Interviewer: How can a binder cover a helical surface where oily side chains lie among charged ones? That is the problem posed by the core-binding domain of tyrosine recombinase XerC from Herpetosiphon aurantiacus.

The target is: MQQQLEQFLAYLTVERGLTGNTIAAYRTDLDQFVNFIVERNTGSWSNVSRDDLLAFLLFLKEKRYATSTIARRTAAIKSFFEYLQ

The starting minibinder is: SPKQKKQKEHYRELRRFLMDELIALLPPDKQEVLKLIKEADEEDDDDLDYDEDLSELFQEIINTPQDEFEDAVDDLKKKLEAIKAKNKAKKAQ

Folding the sequences together gives this model.
Amino acid sequence: MQQQLEQFLAYLTVERGLTGNTIAAYRTDLDQFVNFIVERNTGSWSNVSRDDLLAFLLFLKEKRYATSTIARRTAAIKSFFEYLQ
Amino acid sequence: SPKQKKQKEHYRELRRFLMDELIALLPPDKQEVLKLIKEADEEDDDDLDYDEDLSELFQEIINTPQDEFEDAVDDLKKKLEAIKAKNKAKKAQ
């Protein structure tokens, strides 16, 4: 599952031409998400459910992340699933 | 293949859920513009370049400071129309 994150970041660099700072931001936003999902034992990205996503969003709210941070991470996750399709 | 179609639809449902949650986190003026992007995203789901163009615009809107957003709205809407026009021209080929 971590491998697909690395493939996505490489796609953003090579095909979309995004800078190192932007890629680092995507990695920051997605690392915690990937670790969270891996711990839920889904086995693959195709097994991720709406309940898994809701659990992660609630986890961020429980940790009291700023709304702007939650929004940015949600957008990054959406982009990641666009890539996975 | 039927498996690939089912998987693609599953990811589309997850992306729709995430878009709805994201829009709900934002102030009403940003929500209005983001709903236009949501509509555009729902019209075409098979072109990764289109999806990523919309995602980058989505991120630009999220990151625009609130005190600058009113002045930026027209430019952001023009960018959305440019992305839609590019995709439409691509489909016509």

Designer: The binder lays its first helix along a largely hydrophobic patch, while its third meets a more polar face. All structures and binding outcomes here are computed, not measured. Each mutant is compared with the template, the best design so far.

Interviewer: What do the binder replacements F17I and D53Q do?

Designer: They are predicted to diminish binding. In the first helix, F17 rests against target R50, L53 and L54, and the smaller isoleucine misses L54. In the third, neutral Q53 gives up a salt bridge to target R16. Either loss could matter.

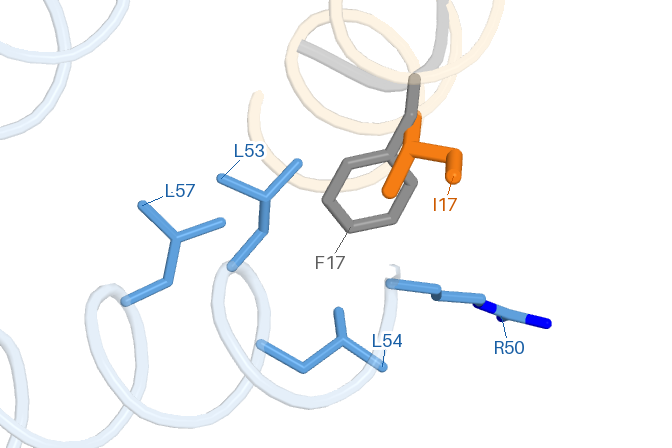
Binder F17I beside target R50, L53 and L54, with the old side chain gray, the new one orange and target residues blue. Only one of the repeated predictions is pictured each time, with dashes for its possible hydrogen bonds; the text counts only contacts that most of the models share.

Interviewer: And D41E with E52Q?

Designer: This mutant is a better predicted binder and becomes the template. E41, in the second helix, keeps the salt bridge to target K78. Q52, in the third, removes a negative charge near target E82 and hydrogen-bonds to S79 and E82. That plausibly helps, though the two replacements share the credit.

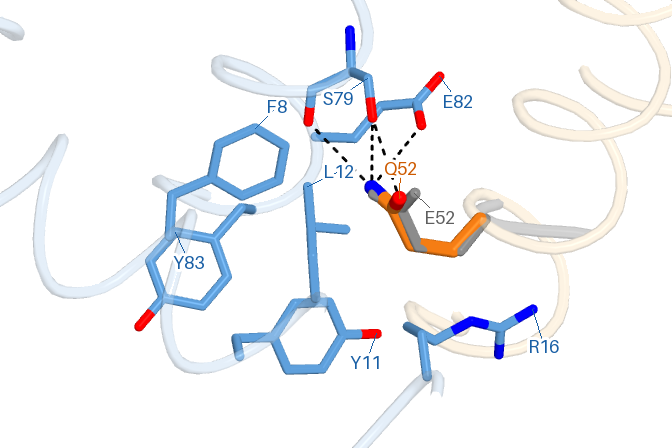
Binder E52Q among target Y11, R16, S79 and E82.

Interviewer: What about M19D and Q52L?

Designer: The pair is predicted to diminish binding. D19 adds a salt bridge from the first helix to target K78, but leucine cannot keep the hydrogen bonds to target S79 and E82. Their loss, or the cost of partly burying aspartate, may outweigh the gain.

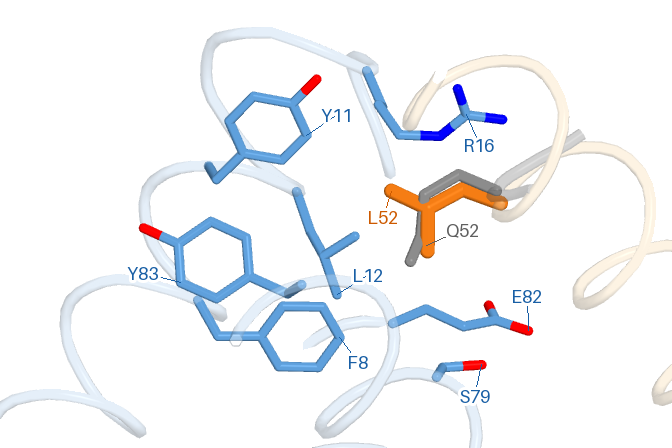
Binder Q52L near target Y11, R16, S79 and E82.

Interviewer: How do F17Y and L18M fare?

Designer: They make a poorer predicted binder. M18 touches the same target residues as leucine: L53, T74, I77 and K78. Y17 retains target L53 but loses R50 and L54, perhaps because its hydroxyl fits awkwardly there.

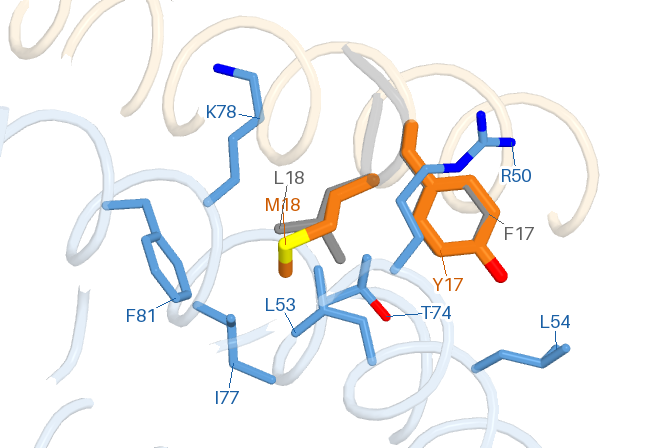
Binder L18M and F17Y with target R50, L53, L54, T74 and I77.

Interviewer: And L48D with Q59M, in the third helix?

Designer: Predicted binding is essentially unchanged, so the template stays. M59 settles against target Y26, A75 and A76, which glutamine only grazes. D48, however, abandons target Y11 and Y83 and brings a like charge near E82. The effects may cancel.

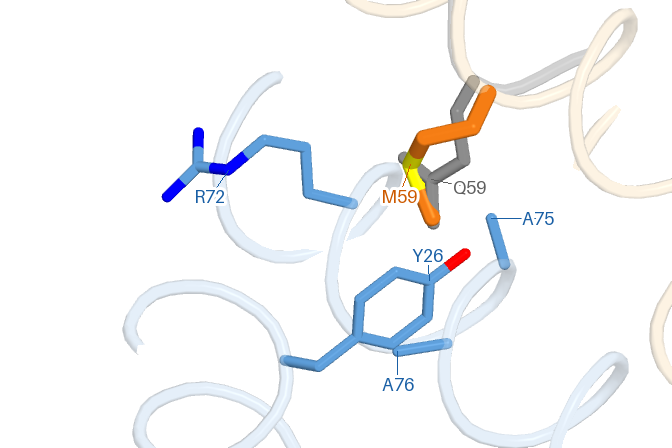
Binder Q59M beside target Y26, R72, A75 and A76.

Interviewer: What happens with Y11L and R15L, in the first helix?

Designer: This is a far poorer predicted binder. Binder Y11 spans target W45, S46, F81, L84 and Q85 and hydrogen-bonds to the S46 backbone, whereas leucine reaches only Q85. L15 preserves arginine's packing but drops its hydrogen bond to target Q85.

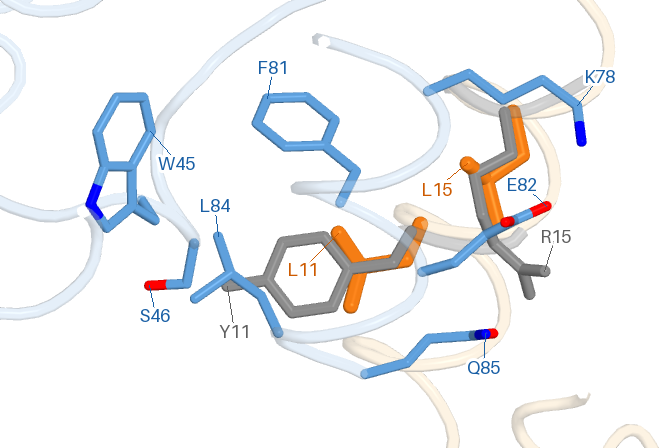
Binder R15L and Y11L with target W45, S46, F81 and Q85.

Interviewer: And Y11S with F17L?

Designer: These are predicted to diminish binding sharply. L17 keeps phenylalanine's partners, while little S11 merely brushes target F81 and Q85. Losing the tyrosine's broad ring and hydrogen bond is the likelier cause.

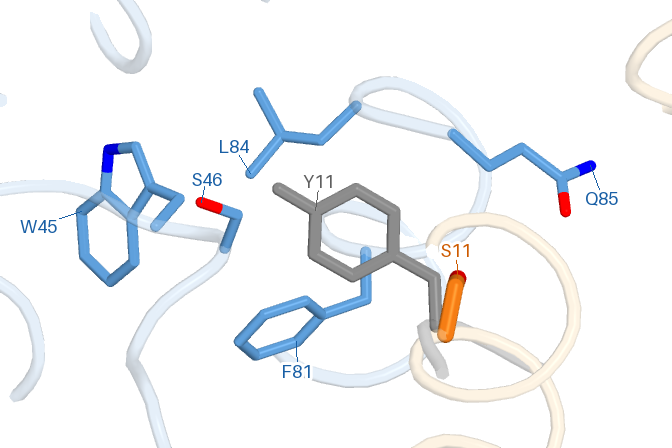
Binder Y11S near target W45, S46, F81, L84 and Q85.

Interviewer: What of L22V and Q52M?

Designer: Together they are predicted to boost binding, and both enter the template. V22, in the first helix, still meets target A71, T74 and A75, and binder F17 now reaches target L57. M52 stays against target Y11 and R16 but forfeits glutamine's hydrogen bonds, so the contacts do not fully explain the gain.

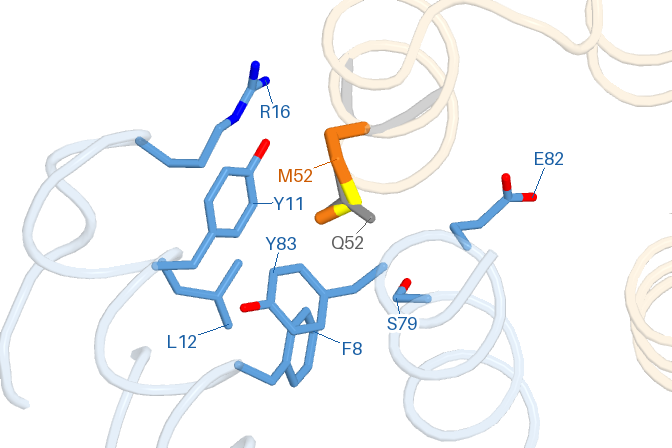
Binder Q52M among target Y11, R16, S79 and E82.

Interviewer: How about F17D and L48V?

Designer: The result is a poorer predicted binder. D17 forms a salt bridge with target R50 but leaves L53, L54 and L57, probably a bad trade on so oily a patch. V48 shifts from target Y11 to Q85.

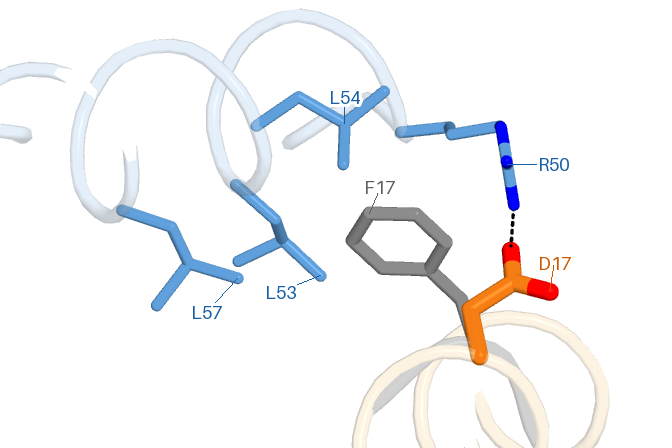
Binder F17D beside target R50, L53, L54 and L57.

Interviewer: And R15M with S55N?

Designer: They are predicted to diminish binding slightly. M15 still lies against target K78, F81 and E82 but lacks the hydrogen bond to Q85. In the third helix, N55 adds one to target S79, apparently without making up the difference.

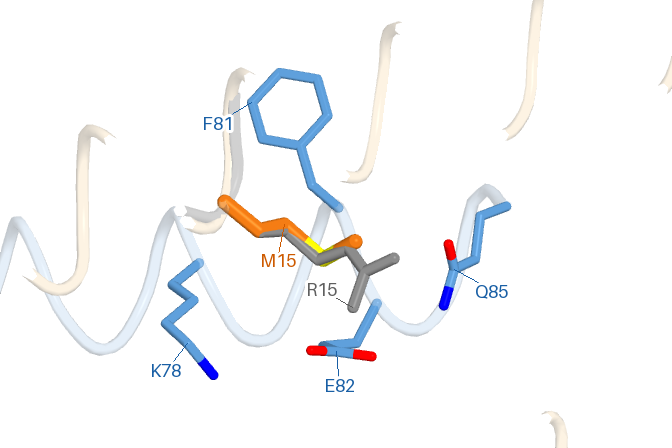
Binder R15M with target K78, F81, E82 and Q85.

Interviewer: What do M52Q and F58I give?

Designer: A better predicted binder, which becomes the template. Q52 regains its hydrogen bonds to target S79 and E82. Further along that helix, I58 only skims target A75, where phenylalanine makes fuller contact. Since the opposite swap at 52 also appears in an improved mutant, glutamine cannot simply take the credit.

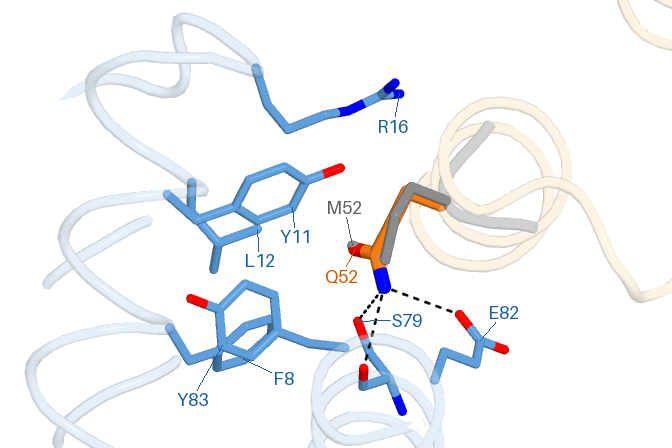
Binder M52Q near target Y11, R16, S79 and E82.

Interviewer: And L48E with D51N?

Designer: Predicted binding holds level, and neither is kept. E48 hydrogen-bonds to target Y11 but loses touch with E82 and Y83. N51 sits against target E82 just as aspartate does.

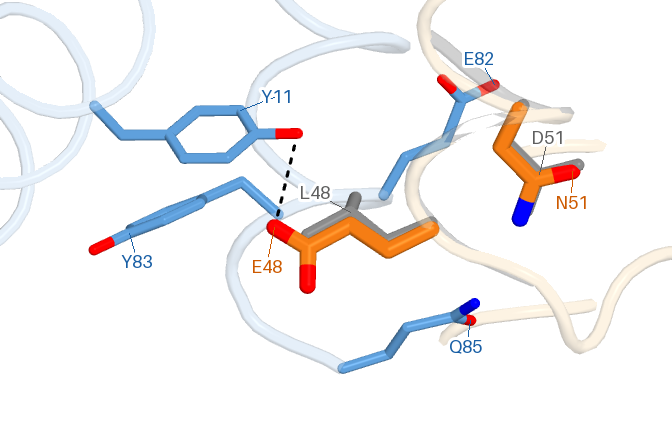
Binder L48E and D51N with target Y11, E82, Y83 and Q85.

Interviewer: How do F17L and Q59F compare?

Designer: This is about as good a predicted binder as the template, which stays. L17 holds target R50, L53 and L54 but not L57. F59 trades a hydrogen bond to the target R72 backbone for contact with Y26, R72, A75 and A76. Leucine may be adequate at 17, or the new ring may compensate.

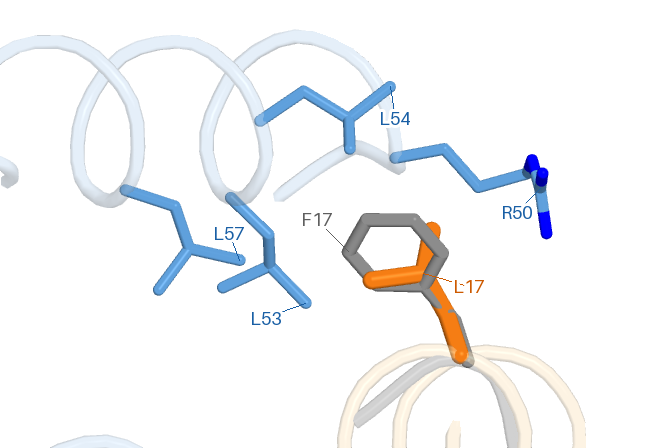
Binder F17L beside target R50, L53, L54 and L57.

Interviewer: What about D49R and D51R?

Designer: They are predicted neither to boost nor to diminish binding appreciably, and are not retained. R49 loses the salt bridge to target R16, while R51 gains a hydrogen bond to the target E82 backbone. Binder D53 and E56 still pair with target R16, which may cushion the charge reversal.

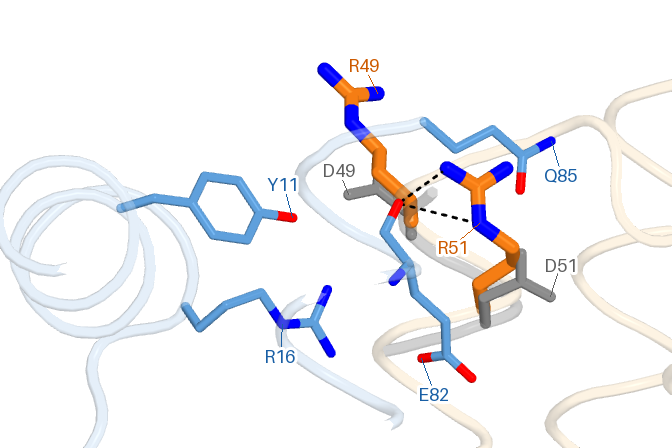
Binder D51R and D49R near target Y11, R16, E82 and Q85.

Interviewer: And L26M with Q52M?

Designer: Predicted binding hardly moves, so the template stands. M26, in a loop, touches target A71 as leucine does. M52 exchanges its hydrogen bonds for added packing against target F8 and S79, seemingly an even trade.

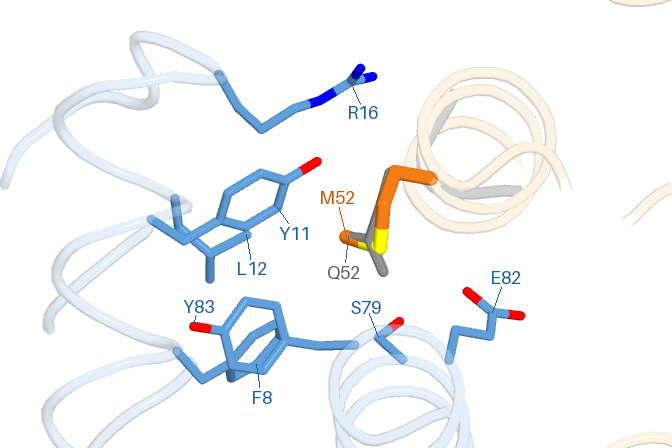
Binder Q52M among target F8, Y11, R16 and S79.

Interviewer: Which design comes out best overall?

Designer: The one carrying D41E, E52Q, L22V and F58I, a far better predicted binder than the start, with a confidently modelled interface.

Its sequence is: SPKQKKQKEHYRELRRFLMDEVIALLPPDKQEVLKLIKEAEEEDDDDLDYDQDLSELIQEIINTPQDEFEDAVDDLKKKLEAIKAKNKAKKAQ

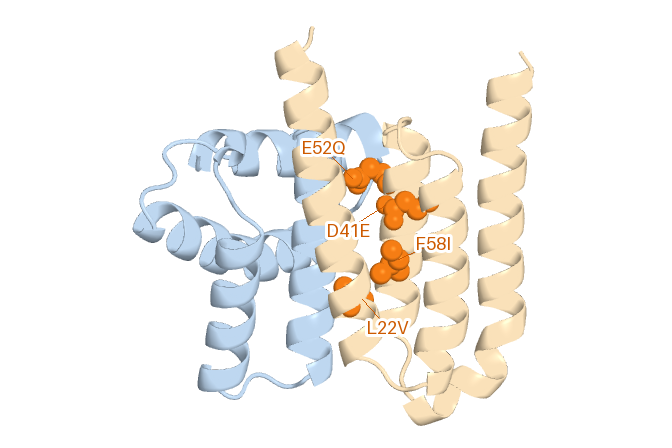
The whole final complex, target pale blue and binder pale orange, with side chains that differ from the start as orange spheres.

Interviewer: So what does this target want from a binder?

Designer: Replacements come in pairs, so single preferences are inferences. On the binder's first helix, the predictions favor tyrosine at 11, reaching from target W45 to Q85, and a large hydrophobe such as phenylalanine at 17, over the target's leucines. Binder L14, L18, V22 and L25 complete that nonpolar strip, and R15 adds a hydrogen bond.

Elsewhere, they favor keeping acidic partners for target K78 and R16, as at binder 41, 53 and 56, and a neutral glutamine or methionine at 52, near target E82. Binder positions 48, 49, 51 and 59 appear more forgiving. They argue against aspartate at 17 and, most strongly, against giving up the ring at 11.